The target is a 5'-nucleotidase C-terminal domain-containing protein from a Bacteroidota bacterium.

Target sequence: MKLSCKIFLIILFLYSCKTRITPVAQPTSNIQLSLKDKSDKQIEDLITPYKLGMAAAMNEVIGHSPSFVEKKKPSSALGNFMADAVMESALKAYPLSTICILNYGGIRSTLDSGDITMGDIFQIMPFENEIVILKLNTTYIDSLQNFITTKGGEPMSDNINSLKQVLMNDQDYFYLVTSDYMANGGDNYLFLTHATERINTGIKIRDALIAYVKIHQHITFDTKIRKL

Starting binder sequence: MREDEDENEEPDEPQLKVDKQFDKLEEEFKEEFGDDKNHPDFQKFFRKLFRKFGLDDYDFDFDDDDPPTFKELFFLFFILLIKKQKRR

The two are predicted to dock like this:
Amino acid sequence: MKLSCKIFLIILFLYSCKTRITPVAQPTSNIQLSLKDKSDKQIEDLITPYKLGMAAAMNEVIGHSPSFVEKKKPSSALGNFMADAVMESALKAYPLSTICILNYGGIRSTLDSGDITMGDIFQIMPFENEIVILKLNTTYIDSLQNFITTKGGEPMSDNINSLKQVLMNDQDYFYLVTSDYMANGGDNYLFLTHATERINTGIKIRDALIAYVKIHQHITFDTKIRKL
Amino acid sequence: MREDEDENEEPDEPQLKVDKQFDKLEEEFKEEFGDDKNHPDFQKFFRKLFRKFGLDDYDFDFDDDDPPTFKELFFLFFILLIKKQKRR
């Protein structure tokens, strides 16, 4: 029956999507197959140079935190700190910057009270994401805040008065400071890919955090709710 | 650039050495596996690495649409390892 054959082919195609992995007959896999067969000593020897190099860099004390802080929605001391740090670097490079918004998924650890080390910053922000500045029409502000609200909140800098100033002037655009991840539509921020201008700063977000801590030395935190 | 260094002879900063070392690591893994973090041999090695150092209970919450690079995966591993050993 021709109809039965067509139905079987459709079903097979649907199940075939489950088996994306095909056998690999690559002769170069001999080198990488040896990775899985390494002894405990061989693994230790492989990682030791990286561990030693990182330990030397990561133990540097760069500042001081007066308290334990963690991410919490809708706003938190740690989220506020990260967004303010990024905003400070952005303003120095690009004075037209209006406000910073990041994503909470980029915060990967808490911060303990006491000395802040390089390792603490790397643990908070282990990613290589960079600061991006987007020119957006001010008509996006309400939809941006509504989208942030559906996410339960995002890290935001203390610059809402600057945004209000833009609205009180004849200016119908503002400059959003964010990550390359968000600017590329990460976390479903797809409308950010349609900004009328994009400035790729090349400044790592982690380097902005480091610079902020080094500049201020004794960090102050706040837990104010920040929204547009 | 043949020598991957700044125009001036800057003081050696530990962070810059770490970045260059891990950039080289990234290049080596990309050459072997492309961008395929799901390669079975890489996955087996990486899980073995975490289990060997008692880090296999760490909850990785990566976005499947934008997975971390090899460099970022190894940053996380070494940071966790350094912190765990410091606690004793």

All structures here are computed models of target and binder, so every binding outcome is a prediction, not a measurement.

## Trial 1

Q: The starting binder is the first template, or best design so far. Its Gln15 hydrogen-bonds to target Asp207, Asp19 pairs with target Lys204, and Asp66 touches target Tyr181. What do glutamine 15 to glutamate, aspartate 19 to tryptophan and aspartate 66 to isoleucine do to predicted binding?

A: Predicted binding weakens. Trp19 reaches target Phe122 and Ile66 adds target Phe127, but the hydrogen bond and salt bridge disappear. Glu15 also sits near target Glu60, so repulsion may contribute.

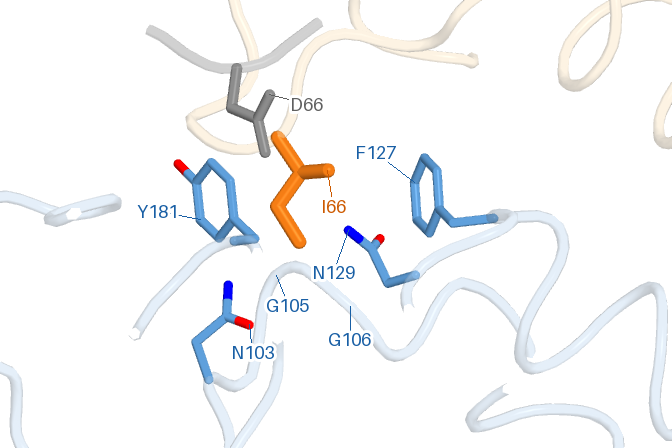
Aspartate 66 to isoleucine near target Phe127 and Tyr181, with the old binder overlaid on the new pose (old side chain gray, new orange, target blue). These views use one predicted model apiece and draw its polar contacts as dashes; a bond that most other predictions lack is treated as absent in the text.

## Trial 2

Q: Binder Lys52 forms a salt bridge with target Asp40, while Glu72 lies against target Phe127 and Glu128. With lysine 52 to asparagine and glutamate 72 to lysine, would the binder bind less well than the template?

A: Yes, it is predicted to bind less well. Asn52 only grazes Asp40, and Lys72 keeps Phe127 but gives up a hydrogen bond to the Glu128 backbone. Either loss could be responsible.

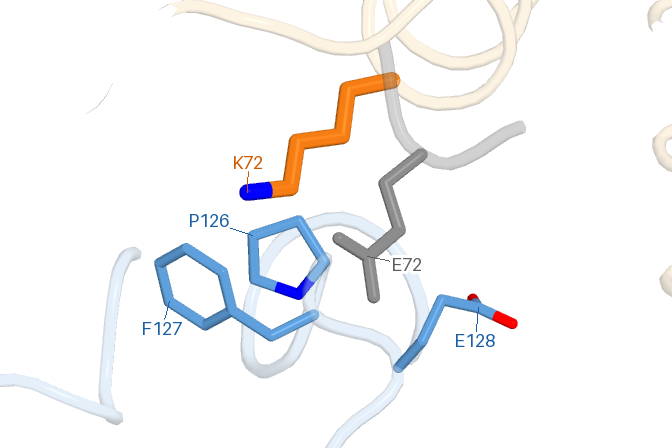
Glutamate 72 to lysine beside target Pro126, Phe127 and Glu128.

## Trial 3

Q: In the binder's second helix, Phe45 touches target Leu35 and Leu46, and Lys48 touches target Ile43 and the Lys38 backbone. Would phenylalanine 45 to isoleucine and lysine 48 to tyrosine loosen its grip?

A: No, the modelled grip tightens, and this becomes the template. Ile45 makes no lasting contact, Tyr48 rests on Ile43, and the binder shifts. A ring may suit that nonpolar surface, though neither edit is tested alone.

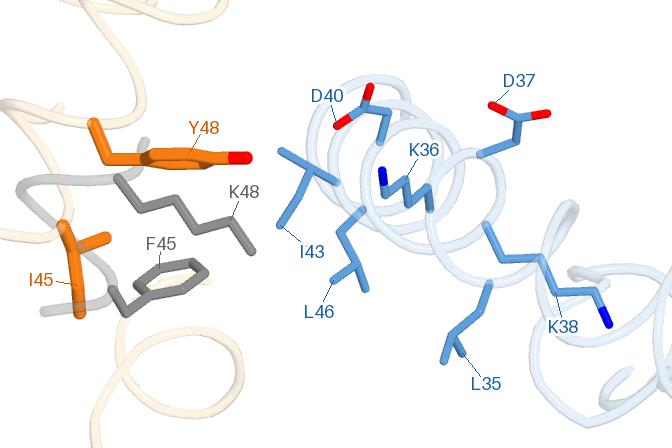
Lysine 48 to tyrosine and phenylalanine 45 to isoleucine near target Leu35, Ile43 and Leu46.

## Trial 4

Q: Binder Phe29 now lies against target Ile47 and Tyr50, Phe60 has no steady partner, and Leu81 touches target Lys51. How do phenylalanine 29 to leucine, phenylalanine 60 to valine and leucine 81 to valine affect binding?

A: Computed binding becomes weaker. Val81 retains Lys51 and Val60 remains unengaged, but Leu29 loses both partners. That patch may need the larger aromatic ring.

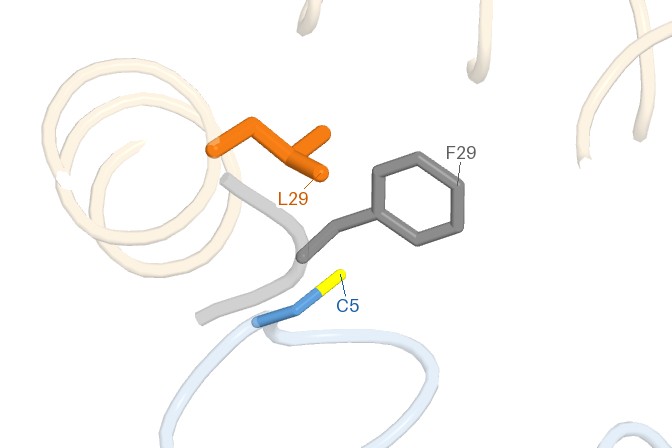
Phenylalanine 29 to leucine with target Cys5, the old binder overlaid on the new pose.

## Trial 5

Q: Binder Glu28 contacts target Tyr50, Thr69 brushes target Phe127, and Ile79 nestles among target Met58, Gly119, Phe122 and Gln123. Would glutamate 28 to proline, threonine 69 to alanine and isoleucine 79 to leucine bind less well than the template?

A: Yes, less well in the model. Pro28 hardly reaches Tyr50, Ala69 loses its contact, and Leu79 drops Gln123. Proline cannot donate a backbone hydrogen bond and may disturb the first helix.

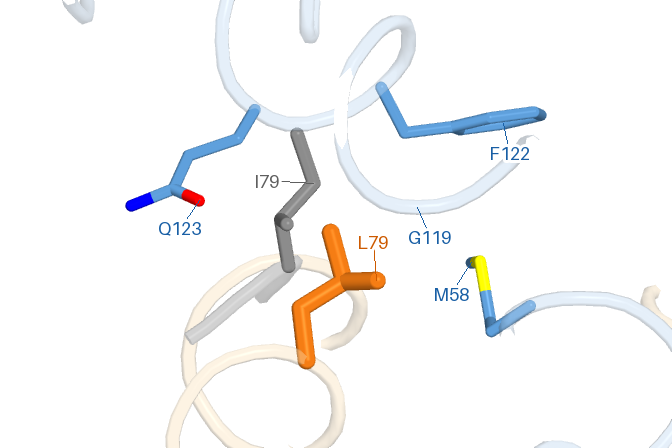
Isoleucine 79 to leucine among target Met58, Gly119, Phe122 and Gln123.

## Trial 6

Q: Binder Val18 touches target Ala57, and Pro40 has no steady partner. Glu72 pairs with target Arg108 and touches Pro126 and Phe127. Would valine 18 to methionine, proline 40 to glutamate and glutamate 72 to aspartate cost the binder grip?

A: No, its predicted grip tightens, making this the template. Met18 adds target Phe122, Glu40 stays unengaged, and Asp72 keeps only Phe127. In the shifted pose, binder Tyr58 meets Arg108. Methionine's longer nonpolar reach plausibly helps.

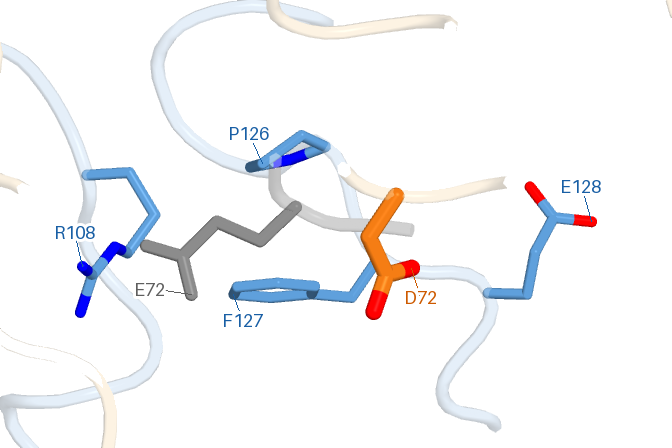
Glutamate 72 to aspartate near target Arg108, Phe127 and Glu128.

## Trial 7

Q: Binder Tyr48 touches target Leu35, Lys36 and Ile43, and Tyr58 hydrogen-bonds to target Arg108 and Gln123. Ile82 sits among target Lys51, Met54, Ala55 and Met58. What follows from tyrosine 48 to phenylalanine, tyrosine 58 to aspartate and isoleucine 82 to asparagine?

A: Predicted binding becomes much weaker. The model cannot place the binder reliably, so new contacts are unknown. Polar asparagine probably suits the greasy site around position 82 poorly, but either tyrosine could also matter.

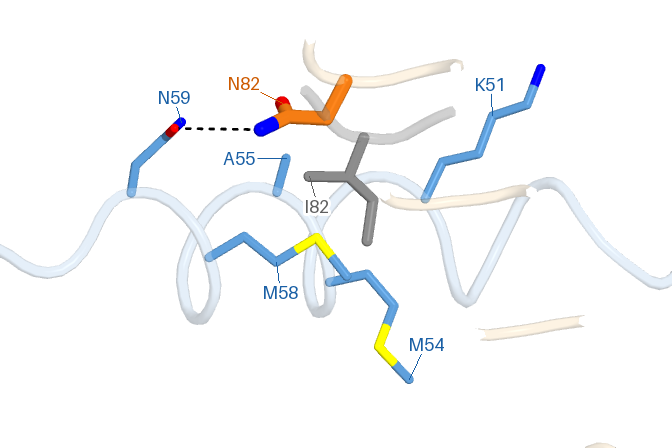
Isoleucine 82 to asparagine with target Lys51, Met54, Ala55 and Met58.

## Trial 8

Q: Binder Pro11, in a loop, has no steady partner, while Phe75 touches target Met54. Would proline 11 to leucine and phenylalanine 75 to asparagine bind less well than the template?

A: No, predicted binding is about the same, and the template stays. Leu11 is also unengaged, and Asn75 skims target Met54, Phe122 and Glu128. The ring seems dispensable here, though a new salt bridge from binder Asp59 to target Arg108 may compensate.

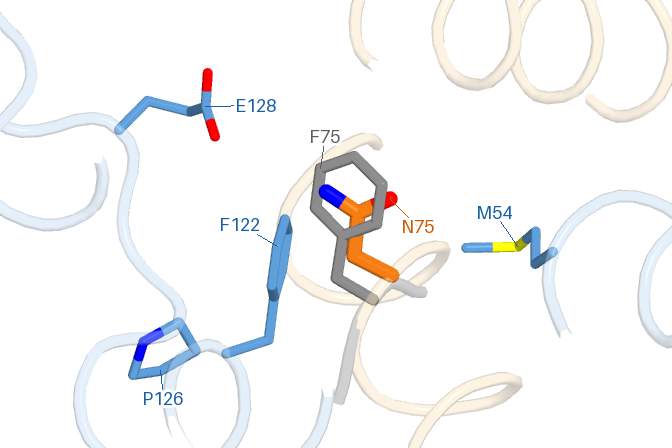
Phenylalanine 75 to asparagine near target Met54, Phe122 and Glu128.

## Trial 9

Q: Binder Phe29 covers target Ile47 and Tyr50, Tyr48 lies by target Leu35 and Ile43, and Leu80 touches target Gln123. Would phenylalanine 29 to valine, tyrosine 48 to tryptophan and leucine 80 to asparagine loosen the grip?

A: Yes, the computed grip loosens greatly, and no trustworthy pose emerges. Shrinking Phe29 again accompanies a setback, as does replacing Tyr48, but their shares cannot be separated from that of Leu80.

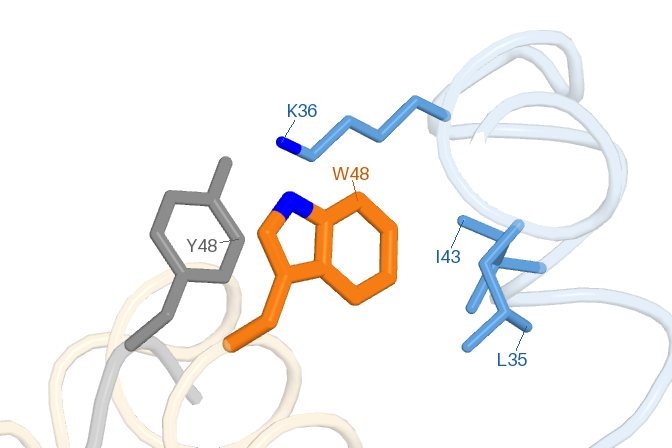
Tyrosine 48 to tryptophan with target Leu35, Lys36 and Ile43.

## Trial 10

Q: Binder Lys52 and Lys83 form salt bridges with target Asp40 and Asp120 respectively, and Phe53 covers target Ile43 and Ile47. What do lysine 52 to valine, phenylalanine 53 to arginine and lysine 83 to histidine do to binding?

A: Modelled binding becomes far weaker. Val52 loses contact, Arg53 only skims the surface, and His83 touches target Gly119 and Gln123 without pairing with Asp120. Losing the charge pairs and the nonpolar cover together probably explains the drop.

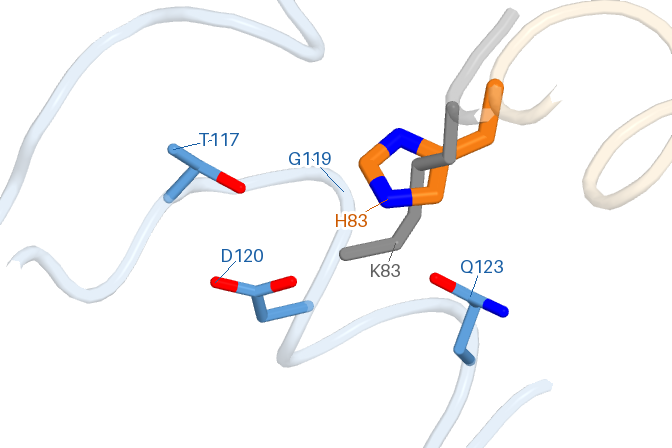
Lysine 83 to histidine near target Gly119, Asp120 and Gln123.

## Trial 11

Q: Binder Asp59 brushes target Arg108, Asp72 touches target Phe127, and Phe74 touches target Met54. Would aspartate 59 to tyrosine, aspartate 72 to alanine and phenylalanine 74 to tryptophan bind less well than the template?

A: Yes, far less well by prediction. Tyr59 grazes target Gln123, Ala72 touches target Pro126 and Phe127, and Trp74 loses Met54. The bulkier ring may not fit, and removing acids near Arg108 may also hurt.

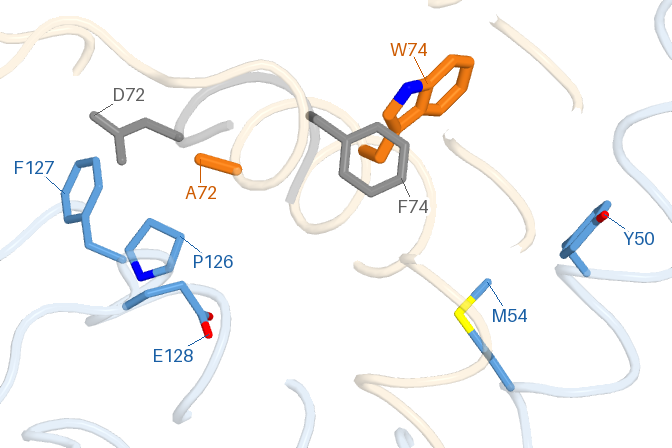
Aspartate 72 to alanine and phenylalanine 74 to tryptophan near target Met54, Pro126 and Phe127.

## Trial 12

Q: Binder Asp41 has no steady partner, Ile79 touches target Met58, Gly119, Phe122 and Gln123, and Gln85 hydrogen-bonds to target Lys51. Would aspartate 41 to glutamate, isoleucine 79 to alanine and glutamine 85 to aspartate cost any grip?

A: No, the predicted grip tightens, and this becomes the template. The longer Glu41 hydrogen-bonds to target Gln32, Asp85 forms a salt bridge with Lys51, and Ala79 keeps only Met58. The new polar links may outweigh the lost packing, or position 79 may prefer less bulk.

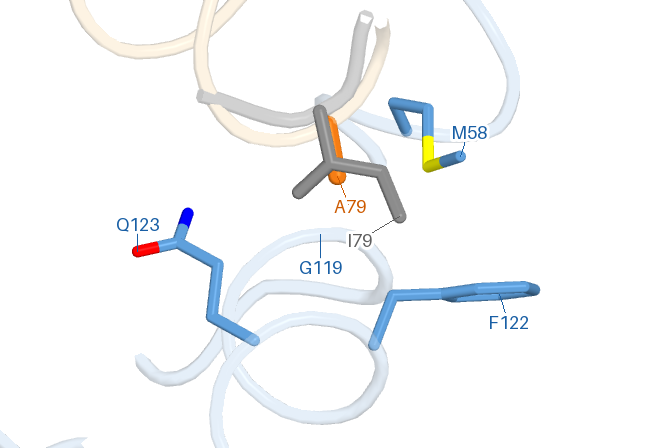
Isoleucine 79 to alanine among target Met58, Gly119, Phe122 and Gln123.

## Trial 13

Q: Binder Asp63 has no steady partner, Lys71 touches target Glu128, and Ile82 fills the site by target Met54, Ala55 and Met58. How do aspartate 63 to serine, lysine 71 to histidine and isoleucine 82 to aspartate affect binding?

A: Computed binding weakens sharply. Neither Ser63 nor His71 holds a contact. Asp82 hydrogen-bonds to target Asn59 but leaves Lys51 and Met54. As with asparagine, a polar group here likely replaces valuable hydrophobic packing.

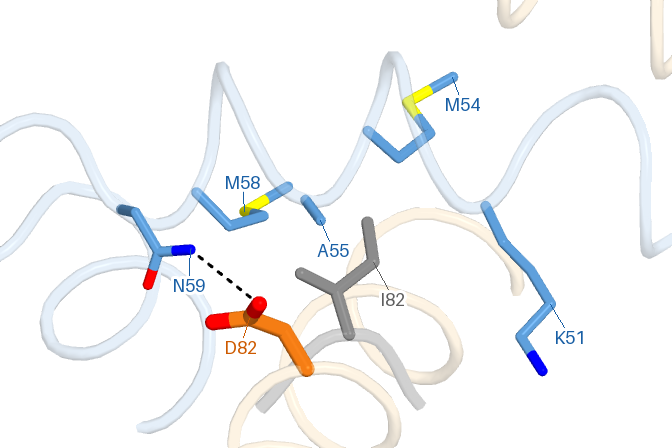
Isoleucine 82 to aspartate near target Met54, Ala55, Met58 and Asn59.

## Trial 14

Q: Binder Phe53 lies on target Ile43, Glu44 and Ile47, and Leu80 touches target Gln123. Would phenylalanine 53 to glutamate and leucine 80 to lysine bind less well than the template?

A: Yes, it is expected to bind much less well. The binder shifts, with Glu53 pairing with target Lys51 and Lys80 hydrogen-bonding to Gln123. These links apparently cannot replace nonpolar packing, consistent with the earlier arginine at 53 and asparagine at 80.

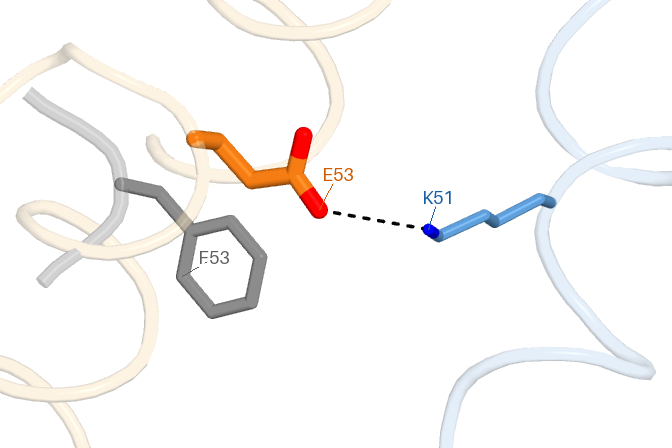
Phenylalanine 53 to glutamate with target Lys51, the old binder overlaid on the new pose.

## Trial 15

Q: Binder Asp61 brushes target Arg108, Phe78 spans target Ile47, Tyr50, Lys51 and Met54, and Lys86 grazes target Asn59 and Thr117. Would aspartate 61 to leucine, phenylalanine 78 to leucine and lysine 86 to glycine loosen the grip?

A: Yes, the modelled grip loosens greatly. Leu61 and Gly86 lose contact, Leu78 misses Ile47, and binder Tyr58 lets go of Arg108. Leucine may be too small for this site, and glycine may destabilize the third helix.

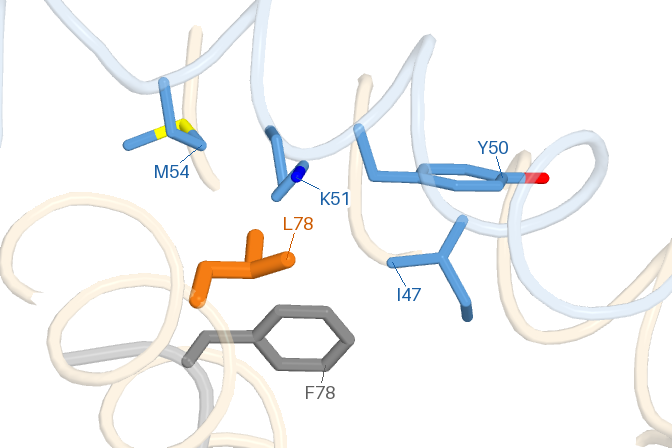
Phenylalanine 78 to leucine against target Ile47, Tyr50, Lys51 and Met54.

## What the predictions favor

The best design carries the edits of trials 3, 6 and 12. It is predicted to bind far better than the start, with a confidently modelled interface.

Final binder sequence: MREDEDENEEPDEPQLKMDKQFDKLEEEFKEEFGDDKNHEEFQKIFRYLFRKFGLDDYDFDFDDDDPPTFKDLFFLFFALLIKKDKRR

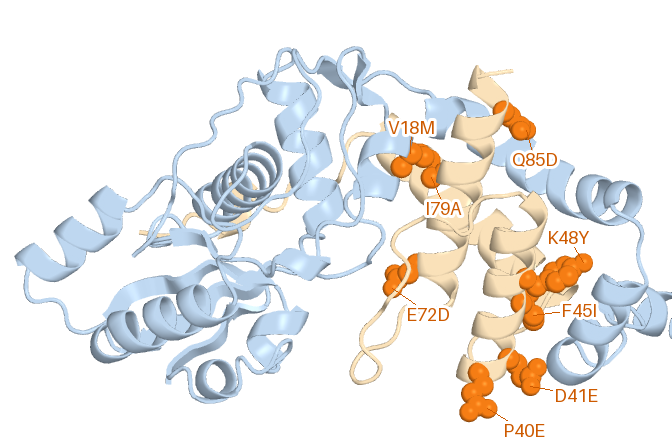
The final complex, with the target pale blue, the binder pale orange and side chains that differ from the start as orange spheres.

Since edits come in groups, each position's role is an inference. The predictions favor nonpolar cover along the target helix surface from Ile43 to Met58: aromatic rings at binder positions 29, 53 and 78, isoleucine at 82 and methionine at 18. They also favor keeping binder Leu80 against target Gln123, Tyr48 by target Leu35, and Tyr58 by target Arg108.

Around this core, the favored design matches charges, with binder Lys52, Lys83 and Asp85 facing target Asp40, Asp120 and Lys51. Binder Glu41 adds a hydrogen bond to target Gln32. Position 79 can be small, and 75 appears to tolerate a polar residue.

The predictions argue against polar or charged side chains at binder positions 53, 80 and 82, smaller ones at 29 and 78, removing the lysines' salt bridges, and placing proline or glycine in the contacting helices.